User: The target is a replicative helicase inhibitor G39P N-terminal domain-containing protein from unclassified Eubacteriales, and the stretch used may be one domain of it. Target sequence: MVELIEFAQIMGYLEAVYNVEMPKERVKIYYELLKDIRADVLKQAVRNISVKERFFPTPAVIRQETIMVTQKDITVDQVIELINKAINSYGFYKSVEALEFLKEEDEKTYQIVKNIGLRNLGMTNMGVWLNCVKSMYTELREAKQNEQLLSLKFKSDINKIKMLALKNQEGDE
The binder is a nanobody of 113 residues. Starting sequence: QVQLQESGGGLVQAGGSLRLSCAASGNTFNFYFMGWYRQAPGKEREFVAAILRLGGTYYADSVKGRFTISRDNAKNTVYLQMNSLKPEDTAVYYCASGLGDYWGQGTQVTVSS

Folding the sequences together gives this model.
Amino acid sequence: MVELIEFAQIMGYLEAVYNVEMPKERVKIYYELLKDIRADVLKQAVRNISVKERFFPTPAVIRQETIMVTQKDITVDQVIELINKAINSYGFYKSVEALEFLKEEDEKTYQIVKNIGLRNLGMTNMGVWLNCVKSMYTELREAKQNEQLLSLKFKSDINKIKMLALKNQEGDE
Amino acid sequence: QVQLQESGGGLVQAGGSLRLSCAASGNTFNFYFMGWYRQAPGKEREFVAAILRLGGTYYADSVKGRFTISRDNAKNTVYLQMNSLKPEDTAVYYCASGLGDYWGQGTQVTVSS
Repeated sequence: MVELIEFAQIMGYLEAVYNVEMPKERVKIYYELLKDIRADVLKQAVRNISVKERFFPTPAVIRQETIMVTQKDITVDQVIELINKAINSYGFYKSVEALEFLKEEDEKTYQIVKNIGLRNLGMTNMGVWLNCVKSMYTELREAKQNEQLLSLKFKSDINKIKMLALKNQEGDE
Repeated sequence: QVQLQESGGGLVQAGGSLRLSCAASGNTFNFYFMGWYRQAPGKEREFVAAILRLGGTYYADSVKGRFTISRDNAKNTVYLQMNSLKPEDTAVYYCASGLGDYWGQGTQVTVSS
């Protein structure tokens, strides 16, 4: 998807950062291996690589970074919007239907709501609700692939919501 | 910040020559790529020529053999020598640098038959 001149421009950035001249033959080899990638993705990838990598990147390093650049990070506002959409469509009591909707829309939003409990969200005021979701969103984003550590922090935040909800005494259903 | 100022455009007869200049100022790191692009009325902007900091050059097929790009690093200036000009070379010529982040205002080249 990237044009050769745009690719050469992008490789020129790396040449300048690492002070290494690429022969045109090597530029063509890199191009053949990476030309399926959009120019805007490649541009962001080489900026990221320049602050992370000590050595001129191989095509594998570049492709790996383009994968990280193209991974969508759902924003906290989008998480909140999806939760509101689920509540508006199913209410607080149709947890199975709401969770299935969220699972199909976004896995991270699904995990947040699954662990908090949809009914617990409905029984707390909006300020507490939003802060708990924002806290868990931040923890999920920062968790560095450690599900057990994230689960421990997640349980602590859930317990805070449950403590705040205790004065209202939710009925079992 | 980078600023790019084109000069050298004008009216020329077919078969004639012009030399465009692009003076660059600001962070010299962004001069690792210096390129010329052009846009004729009613057409999309197209690539013309580029030069990398270490001397590599690239040309569009339509200008190979007629145009020569060069740079003077002491003056932070890039030149486009345009020979054997044709009416189809008529366009606004733009200088660009970096990853496409910086553009000049353009200089008009008109080639009459």
Which part of the target does it sit on?

Advisor: Mostly a helical surface. Target residues I5, A8, Q9, I10, G12, Y13, E15, A16 and V17 form one stretch, with K24, V27, K43, V46 and R47 from other helical segments and a loop, N19 to M22, at the edge. So the site is a greasy patch with charged residues around it. Everything here, structures and outcomes alike, is computed: read it as model prediction, not experimental result. Numbers simply count along each chain.

In the starting model, binder residues F29, Y32 and F33 (CDR1) and Y58 (CDR2) lie against the helices, with F47 from the framework on target I5. L99 (CDR3) covers the widest area, and D101 (CDR3) pairs with target R47.

User: That start is the working design. The first candidate carries two swaps, T57I in CDR2 and D101I in CDR3. Rate the pair: helps, hurts, or neutral?

Advisor: Hurts, and badly, by prediction; the working design stays. T57 gives a backbone hydrogen bond to target K24, and D101 forms a salt bridge with target R47. With both swaps the model finds no dependable pose. Isoleucine has no charge to offer R47, which may contribute, but the pair can't be split.

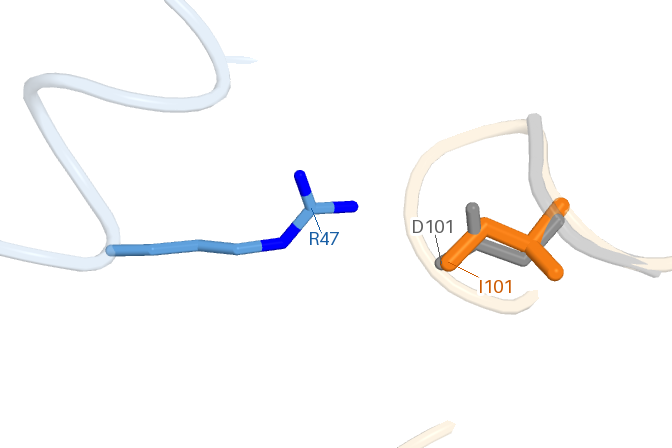
D101I laid onto the earlier design's pose, with the old side chain gray, the new one orange and target residue R47 blue. Here and below, any dashes link polar atoms that lie close in one sampled model; only those that persist from model to model count as bonds in the text.

User: Next, F33N in CDR1. True or false: relative to the working design, it would favor binding to the target.

Advisor: False; it is predicted to disfavor binding, by a wide margin, so F33 stays. F33 rests on target Q9, and with asparagine the predicted pose is no longer reliable. A likely reason is that asparagine is smaller and polar, giving up the broad greasy face of the ring.

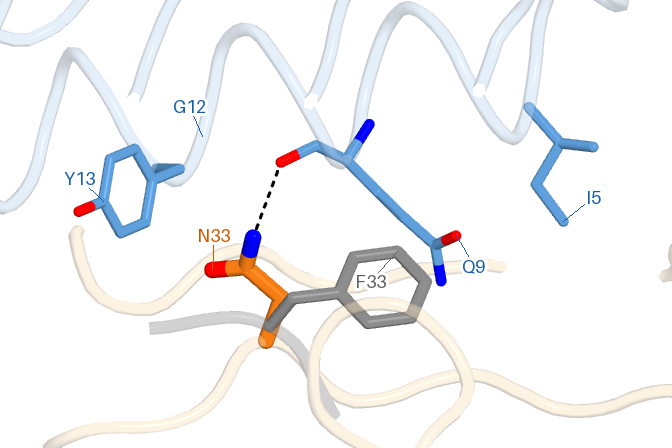
F33N, shown with target residues I5, Q9, G12 and Y13.

User: Now T57E in CDR2 together with G98S in CDR3. What does this candidate do to the strength of the complex?

Advisor: It weakens it, according to the model, and the working design is kept. T57 and G98 both reach the target through their backbones, to K24 and Q9 respectively. Neither contact can be read with confidence afterward. A glutamate near a lysine might sound attractive on charge, yet no benefit shows, and the contacts don't say which swap does the harm.

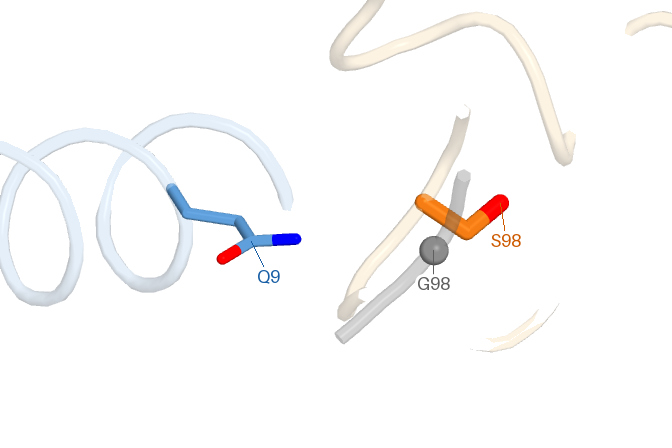
G98S, shown with target residue Q9.

User: The next candidate pairs F29Y in CDR1 with R53S in CDR2. Judge it: does binding to the target drop?

Advisor: Yes, it drops in the prediction, and neither swap is carried forward. F29 sits against target Y13, A16 and V17; Y29 only grazes V17. R53 hydrogen-bonds to target N19, while S53 holds no lasting contact. Serine is much shorter than arginine, and tyrosine brings a polar hydroxyl to a largely greasy spot, so both changes plausibly cost something.

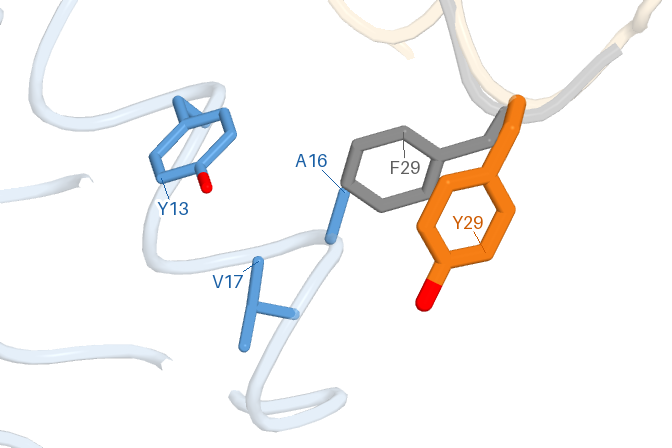
F29Y, shown with target residues Y13, A16 and V17.

User: What about Y58F alone, in CDR2? Rate it: helps, hurts, or neutral?

Advisor: Hurts, heavily, in the model's estimate, so Y58 remains. Y58 lies against target I5, A8 and K24. The swap removes only a hydroxyl, yet the pose becomes uncertain. Those packing contacts don't explain so large a fall, since phenylalanine could in principle make them too.

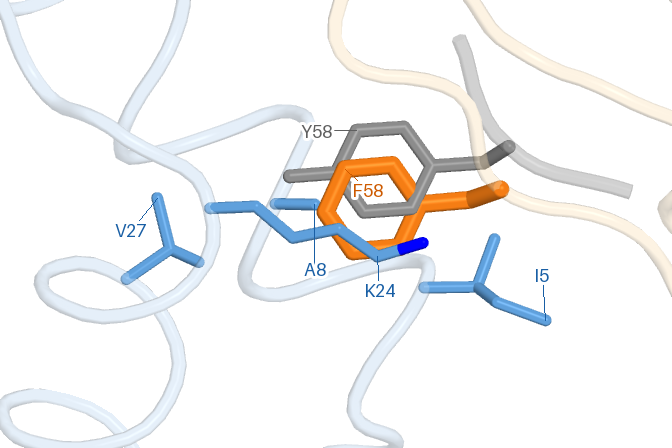
Y58F, shown with target residues I5, A8, K24 and V27.

User: Take F33L in CDR1 with L54I in CDR2. True or false: this candidate would favor binding over the working design.

Advisor: False; binding is predicted to suffer greatly, and the working design is unchanged. F33 covers target Q9 and L54 covers target E21, but the model can't place the double variant with any assurance. Leucine keeps position 33 greasy but loses the flat ring, which may matter. L54I could equally be responsible.

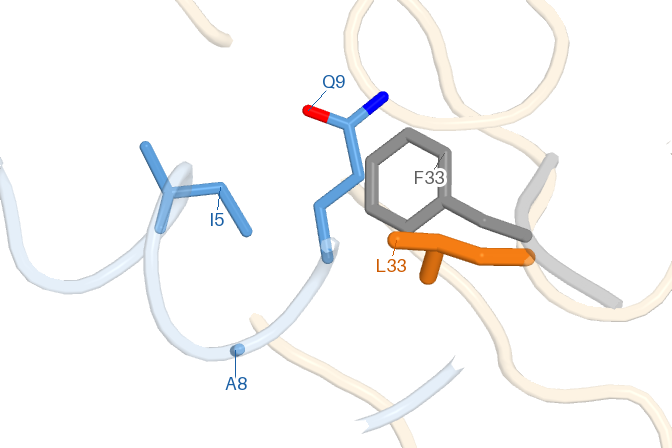
F33L laid onto the earlier design's pose, with target residues I5, A8 and Q9.

User: F33Y in CDR1 comes with L99V in CDR3. What does that do to the strength of the complex?

Advisor: It weakens it markedly, on prediction; both original residues stay. L99 touches target Q9, I10, Y13, K43 and R47, and its backbone hydrogen-bonds to K43. The variant yields no trustworthy pose. Valine is smaller than leucine and would probably fill less of that area, though F33Y changes at the same time.

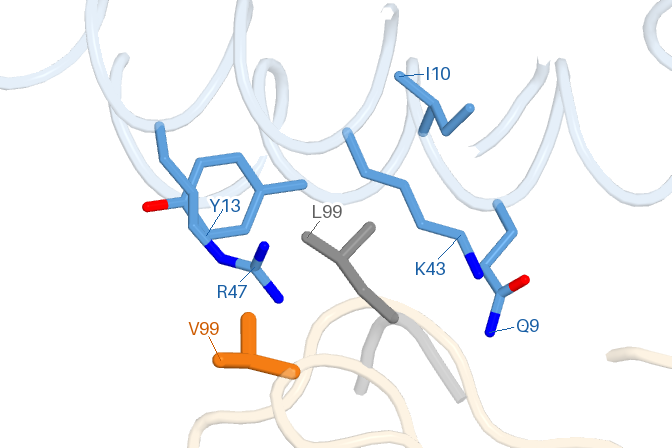
L99V laid onto the earlier design's pose, with target residues Q9, I10, Y13, K43 and R47.

User: Consider G98L in CDR3. Judge the variant: does binding to the target drop?

Advisor: Yes, and steeply, as modelled, so G98 is retained. Its backbone hydrogen-bonds to target Q9, and with leucine the placement falls apart. Glycine has no side chain, so a bulky one probably crowds a place where the backbone comes close to the target.

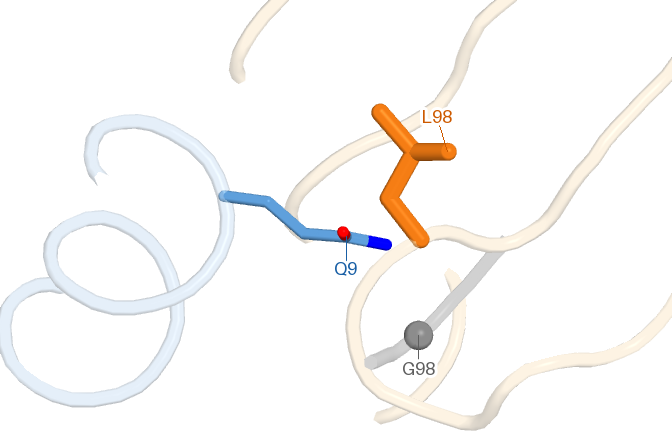
G98L laid onto the earlier design's pose, with target residue Q9.

User: L99S is a single swap in CDR3. Rate it: helps, hurts, or neutral?

Advisor: Hurts, by a large predicted margin; L99 stays. The five target residues under L99 include I10 and Y13, and the serine version has no pose worth trusting. Serine is small and polar, so it likely can't replace the greasy surface leucine supplies.

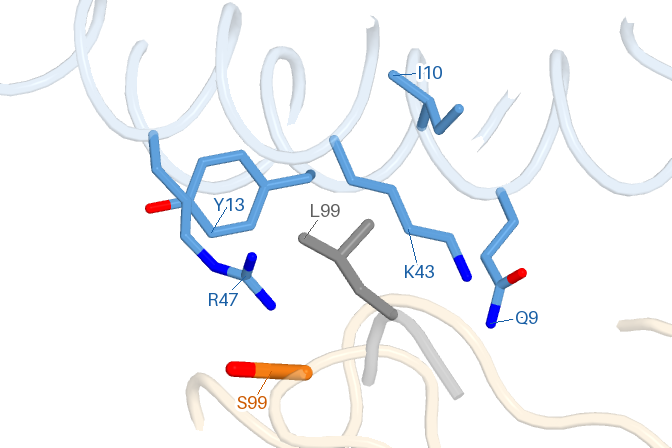
L99S laid onto the earlier design's pose, with target residues Q9, I10, Y13, K43 and R47.

User: Then T57M, alone in CDR2. True or false: it would favor binding relative to the working design.

Advisor: False; predicted binding is about the same, and the swap isn't carried forward. Position 57 keeps its backbone hydrogen bond to target K24, whichever residue is there. Because that bond doesn't come from the side chain, a change to methionine plausibly matters little.

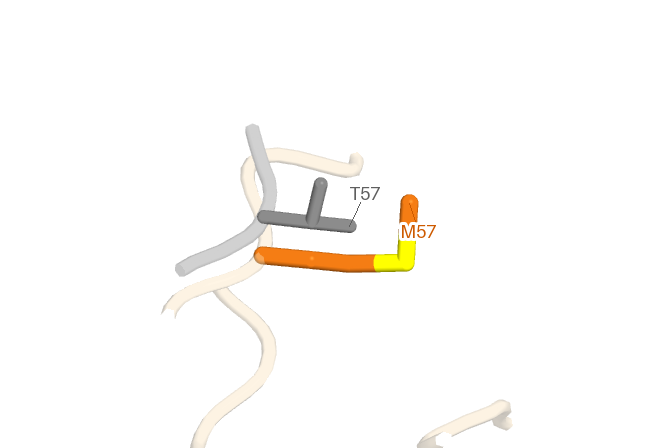
T57M, with no target residue close enough to be drawn.

User: L99I is next, in CDR3. What does it do to the strength of the complex?

Advisor: It weakens it severely, the model suggests, and leucine is kept. The broad contact from target Q9 to R47 can't be confirmed with isoleucine there. The two side chains are equally greasy and similar in size but branch differently, so shape appears to count here as well as greasiness.

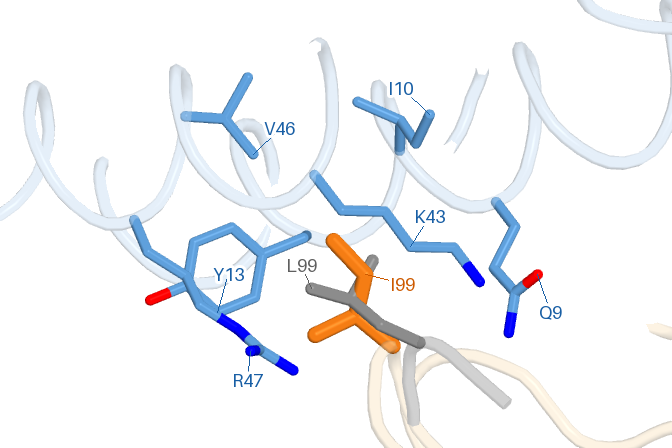
L99I, shown with target residues Q9, I10, Y13, K43, V46 and R47.

User: This candidate combines Y32F in CDR1 with Y58F in CDR2. Judge it: does binding to the target drop?

Advisor: No, it climbs in the prediction, and both swaps enter the working design. F32 keeps the contacts Y32 had with target G12, Y13 and A16. F58 still covers I5 and A8 but gives up K24. Losing two hydroxyls may suit the greasy patch, yet Y58F alone fared very poorly. The gain therefore depends on Y32F or on the combination, and Y32F by itself is untested.

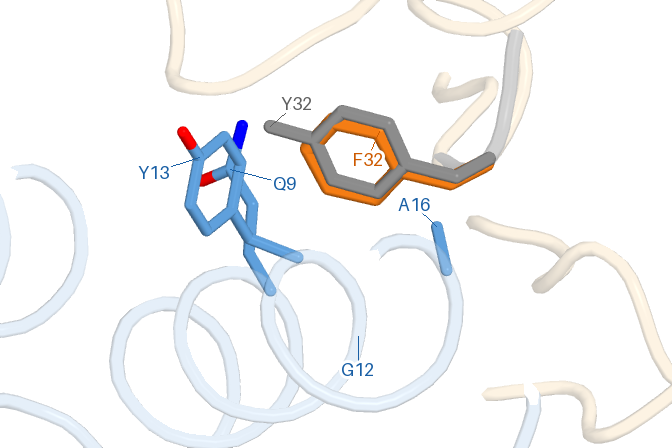
Y32F, shown with target residues Q9, G12, Y13 and A16.

User: On that updated design, try F32I in CDR1 with L99V in CDR3. Rate the pair: helps, hurts, or neutral?

Advisor: Hurts, very strongly by prediction, so F32 and L99 stay. F32 lies on target G12, Y13 and A16, and L99 has its five-residue footprint; neither survives in a pose the model supports. Isoleucine lacks an aromatic ring and valine is smaller than leucine, so lost surface is a fair guess, with the blame unassigned.

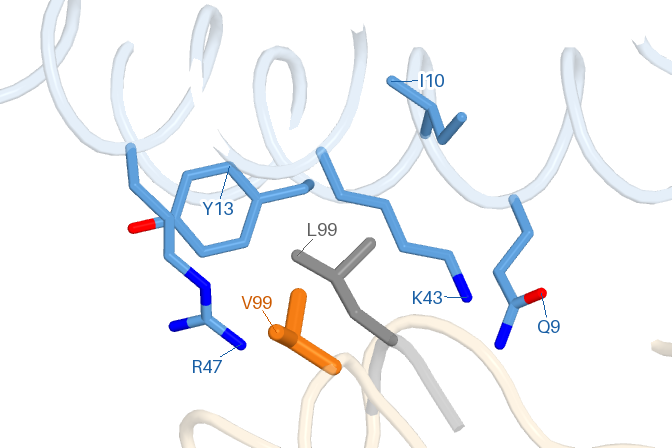
L99V laid onto the earlier design's pose, with target residues Q9, I10, Y13, K43 and R47.

User: L99F, a single swap in CDR3. True or false: it would favor binding relative to the working design.

Advisor: True, as predicted, and F99 joins the working design. It covers the same target residues as L99, Q9, I10, Y13, K43 and R47, but without the backbone hydrogen bond to K43. Nearby, F33 adds contact with target A8 and L52 with G12, while G98 loses its backbone bond to Q9. R53 now bonds to E15 through its backbone rather than its side chain. The larger aromatic ring probably fills this greasy area better, outweighing the lost bonds.

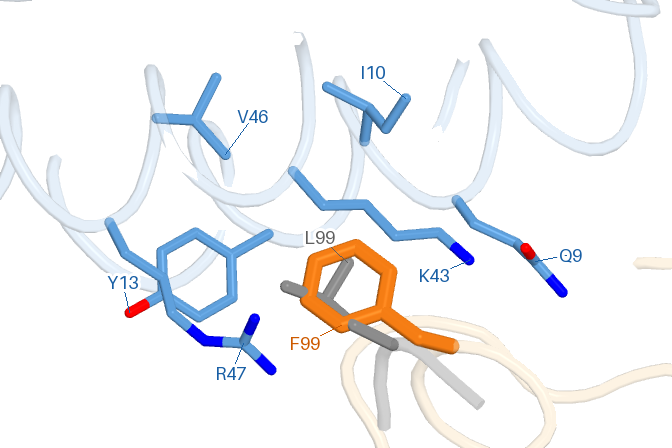
L99F, shown with target residues Q9, I10, Y13, K43, V46 and R47.

User: Now two swaps in CDR2, L54S and G56H. What does this candidate do to the strength of the complex?

Advisor: It weakens it, by the model's reckoning, and the working design stands. L54 packs against target E15 and E21, with a backbone bond to E15. S54 instead hydrogen-bonds to E15 through its side chain and keeps E21. H56 gains a bond to the backbone of M22 and touches K24. Meanwhile F58 loses K24 and V27. The new polar contacts apparently don't repay the lost packing.

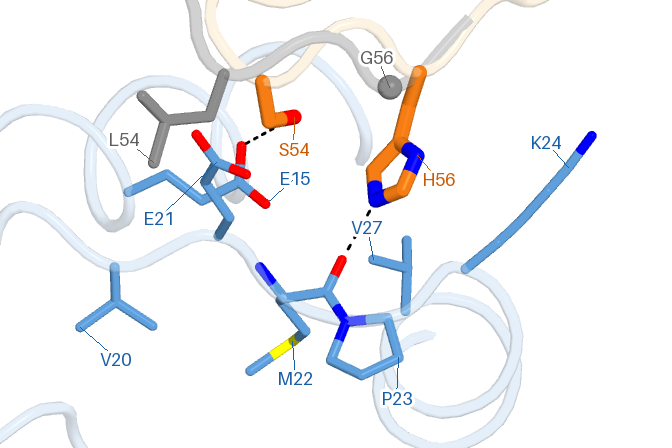
L54S and G56H, shown with target residues E15, V20, E21, M22, P23, K24 and V27.

User: And L54Y with F58I, both in CDR2? Judge the candidate: does binding to the target drop?

Advisor: Yes, dramatically in the prediction, and neither swap is kept. Y54 gains hydrogen bonds to target N19 and the backbone of V20, and still covers E21. But I58 touches only I5, where F58 also reaches A8, K24 and V27. Isoleucine, smaller and without a ring, likely covers too little, though the swaps weren't separated.

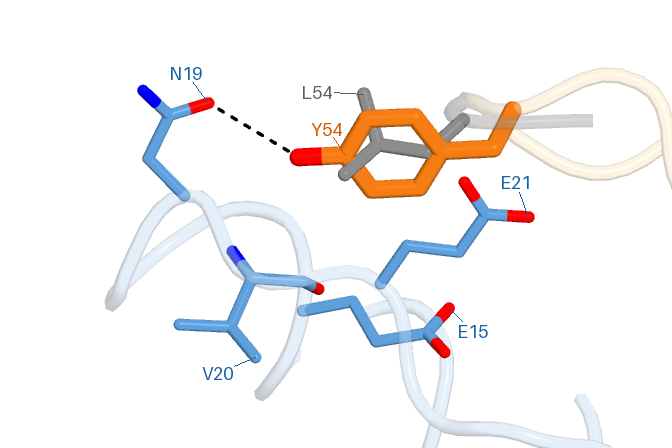
L54Y, shown with target residues E15, N19, V20 and E21.

User: Which design comes out on top?

Advisor: The one carrying Y32F, Y58F and L99F, predicted to be far better than the start, with a confidently modelled interface. Its sequence: QVQLQESGGGLVQAGGSLRLSCAASGNTFNFFFMGWYRQAPGKEREFVAAILRLGGTFYADSVKGRFTISRDNAKNTVYLQMNSLKPEDTAVYYCASGFGDYWGQGTQVTVSS

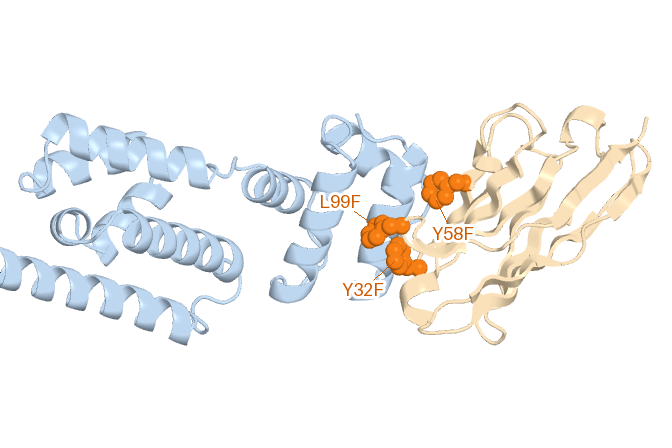
The whole final complex, target pale blue and binder pale orange, with the swapped side chains F32, F58 and F99 as orange spheres.

User: So what does this target want from a binder?

Advisor: The predictions favor a broad aromatic surface on the helices. Position 99 is the clearest case: phenylalanine beats leucine over target Q9, I10, Y13, K43 and R47, while isoleucine and serine fail alone and valine fails in both pairs. At 32 and 58, phenylalanine is favored as a pair over I5, A8, G12 and Y13; Y58F alone did badly, so keep them together.

Keep phenylalanine at 33 too. Asparagine fails there alone, and leucine and tyrosine fail in company. F29, on Y13, A16 and V17, also looks worth keeping, though its tyrosine variant came with R53S.

At the edge, the predictions favor leucine at 54 and arginine at 53, but every change there came with another. Keep glycine at 98, where leucine alone is costly. Position 57 tolerates methionine. D101 can pair with R47 in the starting model, but its own value is unproven.

Above all, avoid small, polar or beta-branched side chains at 99, and don't expect extra hydrogen bonds at the loop to make up for lost packing on the helices.